# Minibinder variants against a Sphingobacteriaceae rhodanese-related sulfurtransferase

The target is a rhodanese-related sulfurtransferase from Sphingobacteriaceae.

Target sequence: MESISAIELKQRISNNDSLIMIDVRDNIEFHSFNIGGIHVPLGKLENYIEDCDLDKQDEIVVICQRGLRSKTAAVILLNKGFMNVRNLSGGLLALRKASMN

Starting binder: MSKVIKLLKEHNIEELERIYKGVYGEEGLRELRENVKRIVKLFKNMDKEDRIRILAAMELTEEEIDKFIDDIEMVEKIAVAFLVEPVFKELNQ

The two are predicted to dock like this:
Amino acid sequence: MESISAIELKQRISNNDSLIMIDVRDNIEFHSFNIGGIHVPLGKLENYIEDCDLDKQDEIVVICQRGLRSKTAAVILLNKGFMNVRNLSGGLLALRKASMN
Amino acid sequence: MSKVIKLLKEHNIEELERIYKGVYGEEGLRELRENVKRIVKLFKNMDKEDRIRILAAMELTEEEIDKFIDDIEMVEKIAVAFLVEPVFKELNQ
Repeated sequence: MESISAIELKQRISNNDSLIMIDVRDNIEFHSFNIGGIHVPLGKLENYIEDCDLDKQDEIVVICQRGLRSKTAAVILLNKGFMNVRNLSGGLLALRKASMN
Repeated sequence: MSKVIKLLKEHNIEELERIYKGVYGEEGLRELRENVKRIVKLFKNMDKEDRIRILAAMELTEEEIDKFIDDIEMVEKIAVAFLVEPVFKELNQ
């Protein structure tokens, strides 16, 4: 499984790179703070994948608060045949830290 | 040898969970256990080809996959180590 660092993700977003982000946190967490992307709580991810329009070759970054739920999400996606899945190392906590001076 | 199997040779599950709880508290430990159960449930319900893919997603080598593909108890341990490994790597810097 491949990860993406907070520094790299910040750069990719700043460059307006075509990047699919899936945030697997619960509703309260997502509405409190997020960086966009597709919101699919981890418990609903399998059902989402069955009906989604995503290509198996799309680069997908999975996101959660500290990086644990997103590792589980990445396992689920890889098992369903997605080929280019990366988890945000350290989660949104690391990304917010990297965004501070 | 994969990072996961190396970690399991060096630490038992109780130690790995204790380390994780030490960093993220009771809520973190509960989350860890829920995610381990989810991975094991997926694994139990899979045919052999899908089991190979999930073990590969957890970064096991081909030799390790062949060894553990039908060992549910070991897969549970593998899932714990897989999910804890990043925290352990940070502590060993």

All structures and effects on binding described here are computed predictions, not measurements.

## N35K/R38I/D50E

On binder helix 3, N35 lies against target L68 and T72 and hydrogen-bonds to the threonine, while R38 meets target L42. Binder D50, on helix 4, grazes target N79. The mutant ranks far worse than the starting design, which remains the incumbent. It has no reliable placement on the target, and the three replacements cannot be judged separately here.

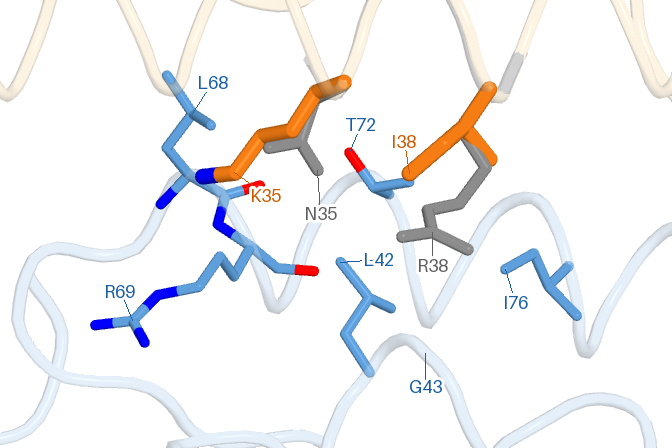
N35K and R38I overlaid on the incumbent's pose, with old side chains gray, new ones orange and target residues, including L42, L68 and T72, blue. The close-ups each come from a single predicted structure, whose polar contacts are dashed; the text follows the consensus of the predictions, so the two can differ.

## L83A

Binder L83, on helix 6, rests against target L68, as do binder Y20 and L32. With alanine here, the design ranks far worse. No dependable complex is predicted, probably because a methyl group is too small to complete the hydrophobic cluster around the target leucine.

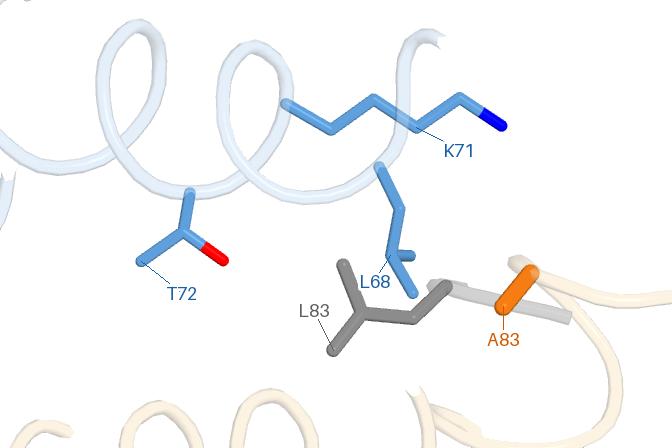
L83A beside target L68, K71 and T72.

## Y24V/L83Y/E85N

Binder Y24, on helix 2, leans on target R66. On helix 6, L83 covers target L68 and E85 skims target K71. This combination ranks far worse than the incumbent, and its position on the target is uncertain. Losing the ring beside the arginine or bringing a hydroxyl into a nonpolar cluster could each contribute.

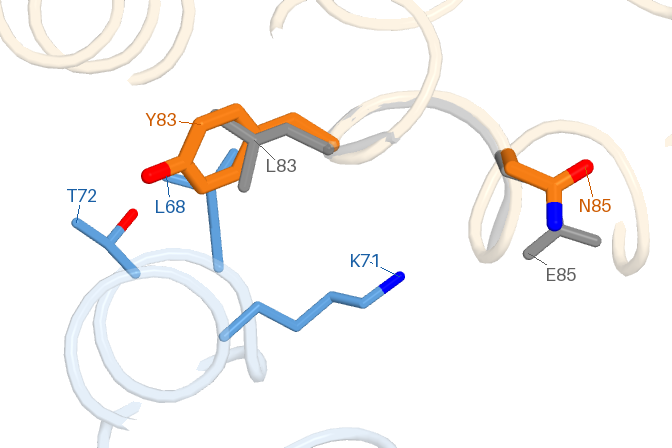
L83Y and E85N superimposed on the incumbent's pose near target L68, K71 and T72.

## N35F

Phenylalanine replaces binder N35, which touches target L68 and hydrogen-bonds to target T72. The result ranks far worse, with no trustworthy pose. The ring cannot make the amide's hydrogen bond, and it may be too bulky to sit so close to the target helix.

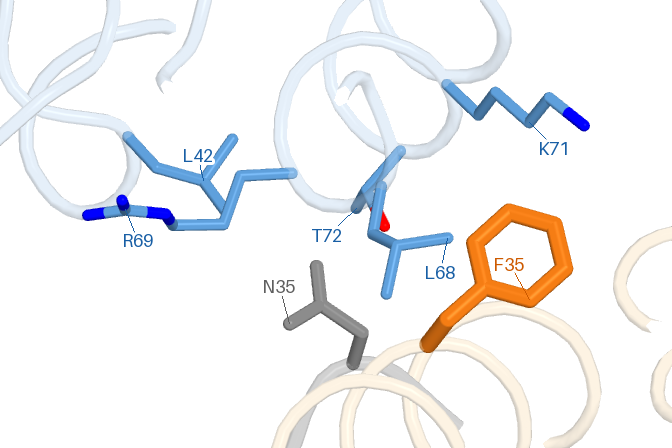
N35F among target L42, L68, R69, K71 and T72.

## N35V/R38I/L42V

These replacements run along binder helix 3, where N35 contacts target L68 and T72, R38 contacts target L42, and the binder's own L42 contacts target I76. Together they rank far worse, leaving the interface unresolved. All three new side chains are beta-branched and might strain the helix or fit the target poorly, but none can be singled out.

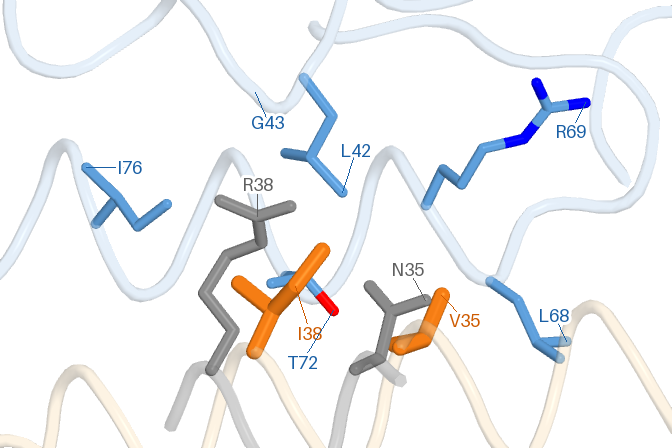
N35V and R38I with target L42, L68, T72 and I76.

## F82D

Binder F82, on helix 6, nestles among target M1, K71 and V75, with a backbone hydrogen bond to that lysine. The aspartate mutant ranks far worse. The prediction settles on no clear arrangement, plausibly because a short carboxylate cannot supply the ring's broad nonpolar surface and is costly to bury.

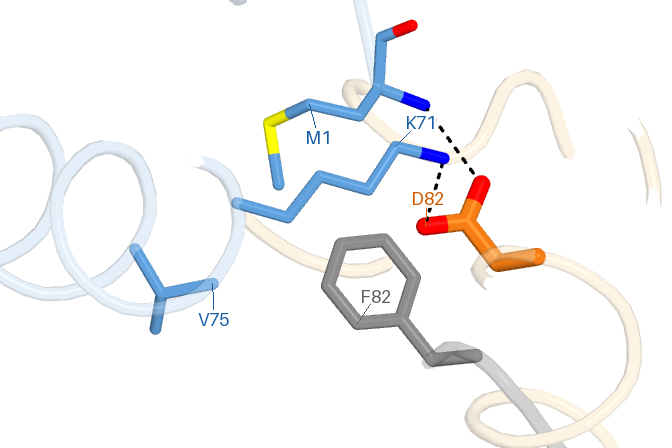
F82D next to target M1, K71 and V75.

## I39L/D50E/L83P

Binder I39 and D50 only brush target T72 and N79, respectively, whereas binder L83 sits against target L68. Replacing all three gives a far worse ranking and no credible complex. Proline is the natural suspect, since it lacks the backbone NH that a helix uses for hydrogen bonding, though it is not tested alone.

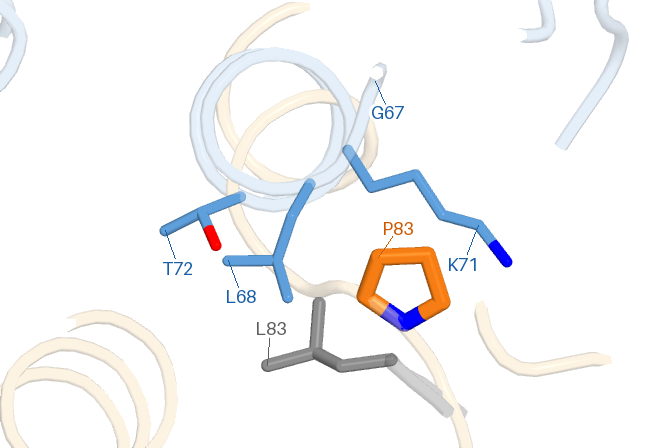
L83P placed on the incumbent's pose beside target G67, L68, K71 and T72.

## L83F

An aromatic ring takes the place of binder L83 against target L68. The mutant ranks about level with the incumbent, so leucine stays. Binder F83 reaches both L68 and K71 of the target, and binder I39 gains target V75. Meanwhile, binder F82 loses target V75 and binder P86 loses target K71. The site appears to accept a larger hydrophobe, with gains and losses roughly cancelling.

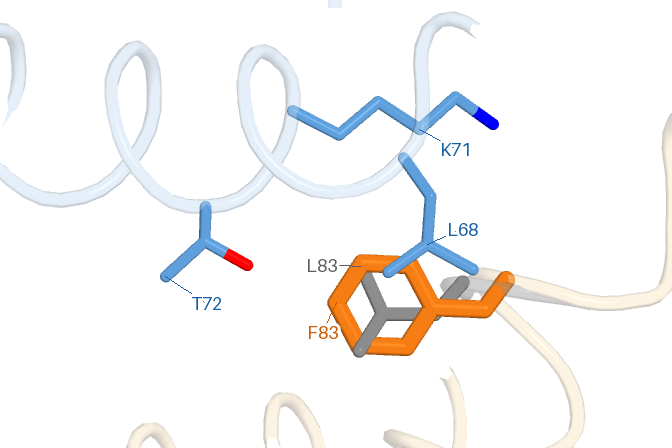
L83F alongside target L68, K71 and T72.

## N35K

Lysine is now the sole replacement at binder N35, the neighbor of target L68 and hydrogen-bond partner of target T72. It ranks far worse and yields no reliable pose. A long cationic side chain probably fits badly here, close to target R69. This replacement alone could account for the first mutant's result.

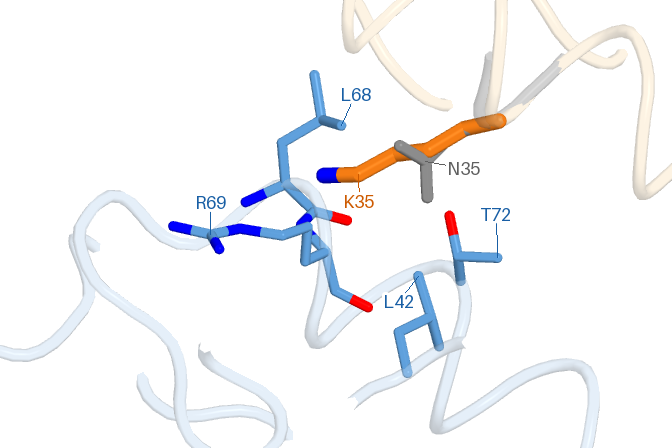
N35K overlaid on the incumbent's pose with target L42, L68, R69 and T72.

## E31R/E59F/F82Y

Binder E31, on helix 3, forms salt bridges with target R66 and R69. In a binder loop, E59 hydrogen-bonds to the backbone of target M1, while binder F82 contacts target M1, K71 and V75. The triple mutant ranks far worse, and its contacts cannot be assigned. Repulsion between the new arginine and the target's arginines is a likely cause, although the other replacements may share responsibility.

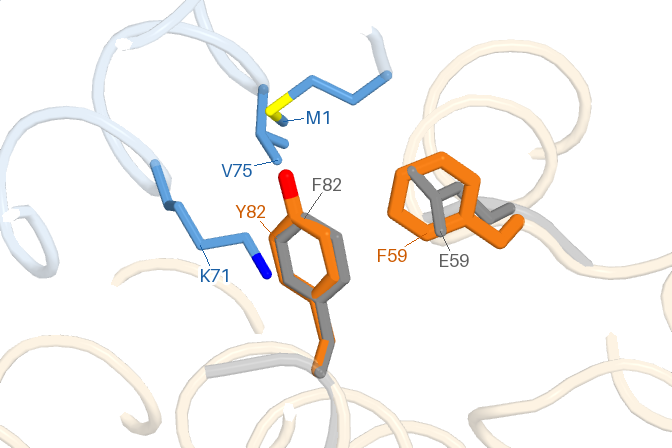
F82Y and E59F set onto the incumbent's pose near target M1, K71 and V75.

## L32I/N35W/L83K

Binder L32, N35 and L83 all surround target L68, with the asparagine also bonding to target T72. Against the incumbent, this mutant ranks far worse. No well-defined complex emerges. Tryptophan may crowd the interface, and lysine would put a charge in a hydrophobic cluster, but their effects are not separated from that of isoleucine.

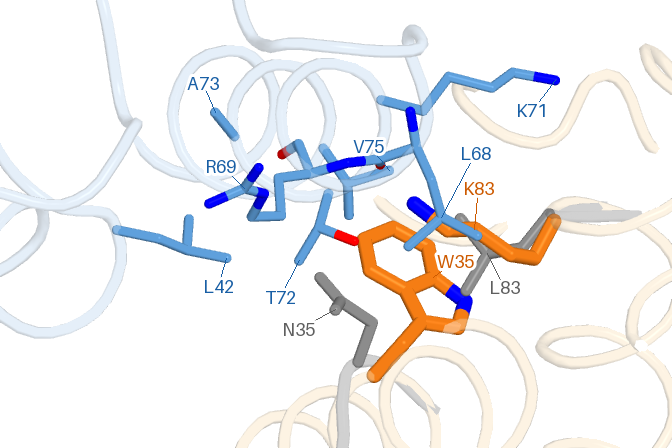
N35W and L83K superimposed on the incumbent's pose, with target residues including L68, K71 and T72.

## Y24E/N35Y/P86E

In the incumbent, Y24 touches target R66, N35 meets target L68 and T72, and P86, on helix 6, rests on target K71. The mutant ranks worse. Its placement is too uncertain to read. Tyrosine may be too large for binder position 35, but the contacts do not explain why the drop is smaller than with N35F.

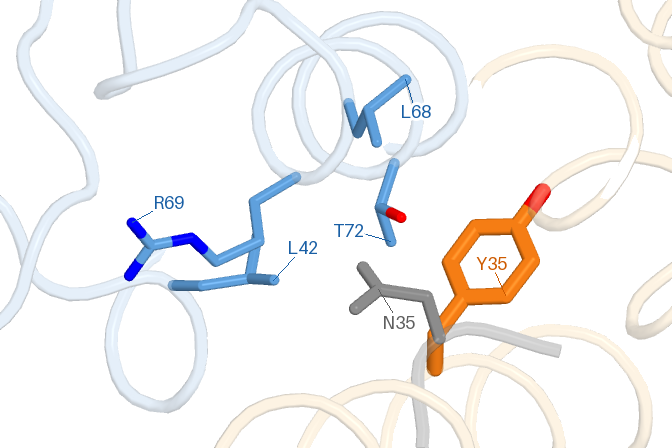
N35Y near target L42, L68, R69 and T72.

## Y20F

This replacement removes the hydroxyl from binder Y20, on helix 2, which lies against target L68. The ranking is essentially unchanged, and the incumbent keeps its tyrosine. Phenylalanine makes the same contact, suggesting that the hydroxyl adds little to what the ring provides.

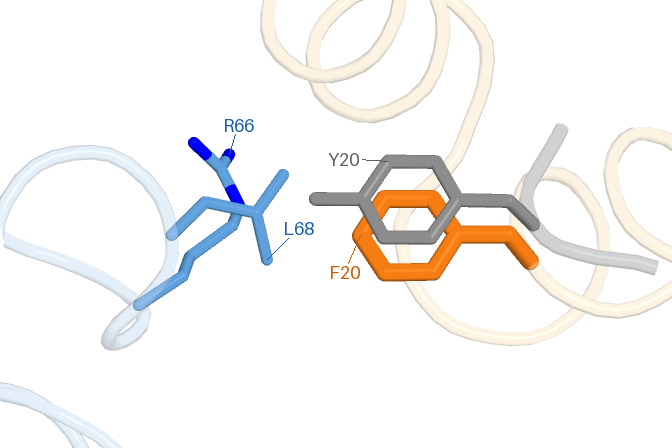
Y20F beside target R66 and L68.

## R38I

Binder R38, which extends from helix 3 to target L42, becomes isoleucine with no other change. This mutant ranks better and becomes the incumbent. Binder I38 settles against target T72 instead. A compact hydrophobe probably suits the threonine's methyl group, and removing a positive charge may help on a target face that carries several basic residues.

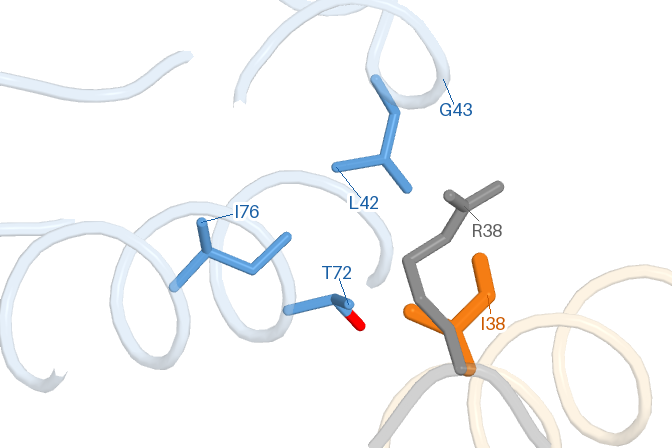
R38I with target L42, G43, T72 and I76.

## R53K

In the new incumbent, R53 on binder helix 4 lies along target N79. Lysine leaves the ranking about where it was and is not carried forward. It only grazes the asparagine, but binder D50 gains a backbone hydrogen bond with that same target residue, which may compensate.

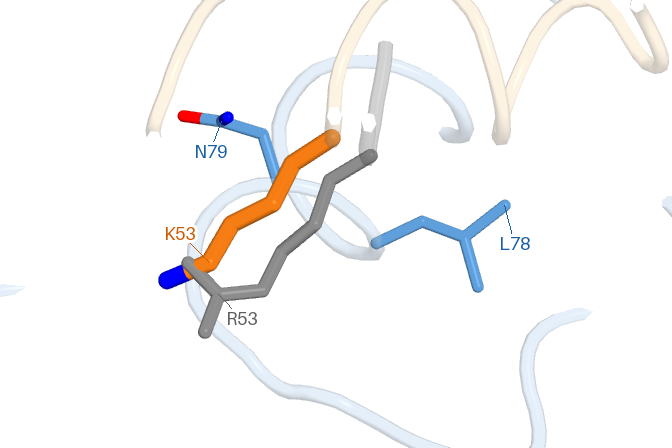
R53K next to target L78 and N79.

## N35K with I38 in place

Binder N35 now contacts target L68, R69 and T72, still hydrogen-bonding to the threonine. Replacing it with lysine again ranks far worse, with no dependable placement. Isoleucine a turn away evidently does not offset the likely mismatch in length and charge.

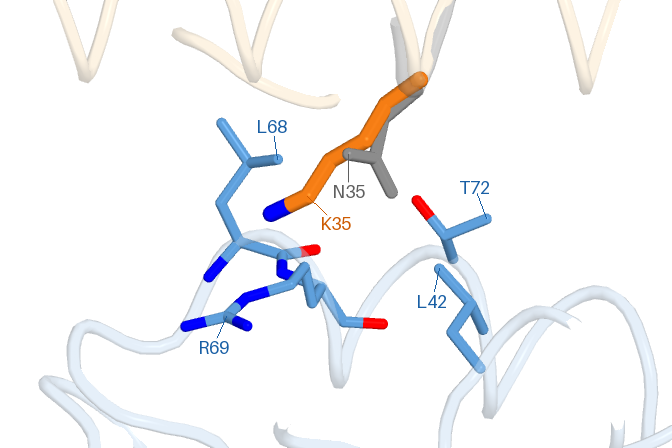
N35K placed on the incumbent's pose among target L42, L68, R69 and T72.

## R33K/M58K/V84N

Binder R33, on helix 3, and V84, on helix 6, have no consistent contact with the target, and M58, on helix 4, merely skims target V75. The mutant ranks far worse and lacks a clear pose. Direct contacts do little to explain this. Turning two hydrophobic residues polar may disturb the binder's own packing.

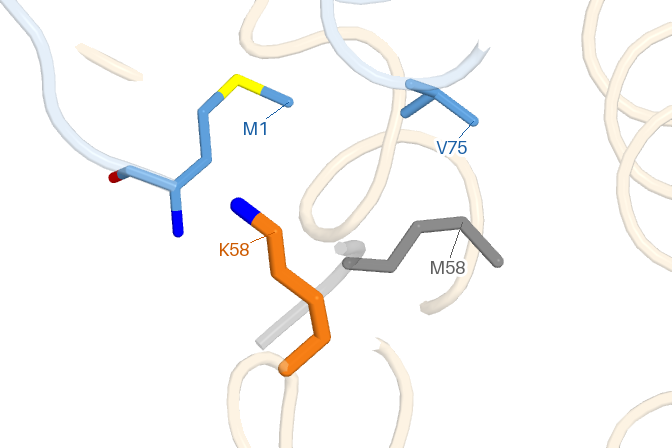
M58K overlaid on the incumbent's pose near target M1 and V75.

## N35V/M46A/P86E

Binder N35 touches target L68 and R69 and hydrogen-bonds to target T72. Binder M46, in a loop, meets target N79, and binder P86 lies on target K71. The combination ranks better, and all three replacements join I38 in the incumbent.

Binder V35 keeps only the contact with target R69, and A46 has no lasting partner on the target. Binder E86 touches target S89 and hydrogen-bonds to it. Elsewhere, binder I39 and D50 pick up target T72 and N79, respectively, while binder I54 loses target V75. The new hydrogen bond is a plausible source of the gain, but this mutant does not isolate it.

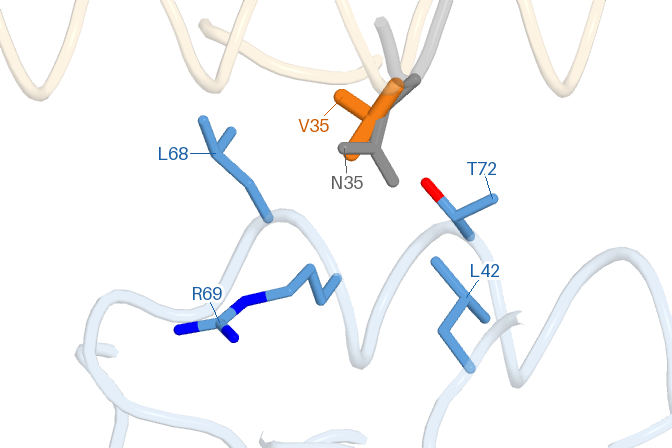
N35V beside target L42, L68, R69 and T72.

## V35N

Binder V35, in contact with target R69, returns to asparagine. The mutant ranks better and takes over as incumbent. Binder N35 again spans target L68, R69 and T72 and restores the hydrogen bond to the threonine, although binder I39 loses target T72 and binder E59 loses target M1. The small amide seems to fit better than valine, so the preceding gain probably comes from M46A, P86E or both, in spite of N35V.

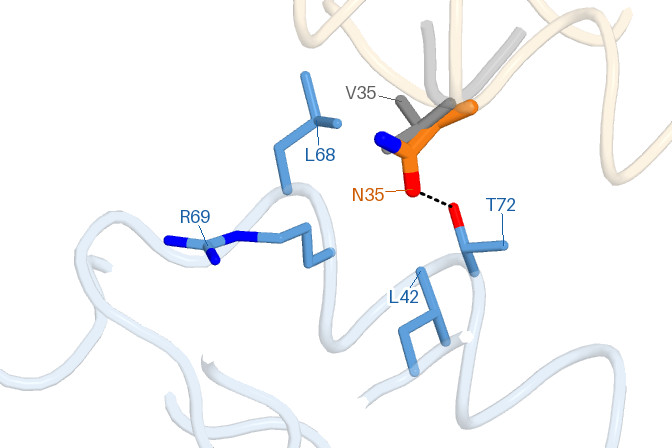
V35N among target L42, L68, R69 and T72.

## R38I/M46A/P86E

The best design of the series carries these three replacements. It ranks far better than the start, and its interface is predicted with confidence.

Final binder: MSKVIKLLKEHNIEELERIYKGVYGEEGLRELRENVKIIVKLFKNADKEDRIRILAAMELTEEEIDKFIDDIEMVEKIAVAFLVEEVFKELNQ

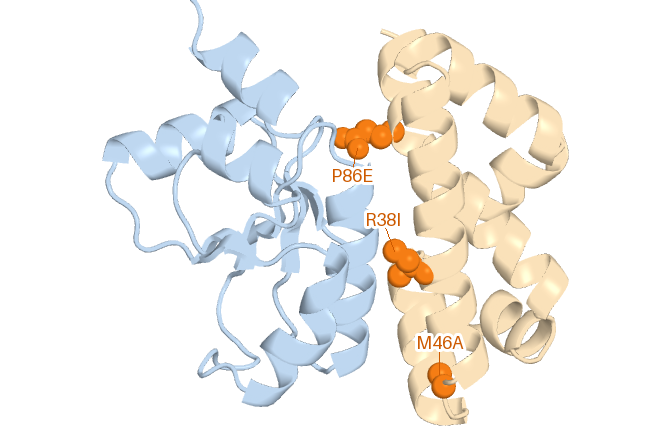
The whole final complex, with the target pale blue, the binder pale orange and the side chains changed by R38I/M46A/P86E as orange spheres.

## What the target wants from a binder

The predictions favor a hydrophobic enclosure for target L68, built from binder Y20, L32 and L83. Tyrosine and phenylalanine serve about equally at binder position 20, as do leucine and phenylalanine at 83. Alanine at 83 ranks far worse, and so do combinations placing tyrosine, proline or lysine there. At binder position 82, phenylalanine covers target M1, K71 and V75 and is strongly preferred to aspartate.

Around target T72, the favored binder residues are a hydrogen-bonding asparagine at 35 and isoleucine, in preference to arginine, at 38. Lysine and aromatic rings are best avoided at 35, with the clearest evidence for lysine and phenylalanine. Valine is tolerated there alongside I38, A46 and E86, though it ranks below asparagine. That tolerance casts suspicion on L42V in the N35V/R38I/L42V mutant, so keeping binder L42 against target I76 is prudent.

Target R66 and R69 appear to suit an acidic partner at binder position 31, with binder Y24 lying alongside the first arginine, although neither position is varied alone. Binder A46 and E86 are favored as a pair, with the glutamate reaching target S89, while binder position 53 accepts arginine or lysine near target N79. The predictions also counsel against making binder M58 and V84 polar, since a combination that does so ranks far worse despite their minimal contact with the target.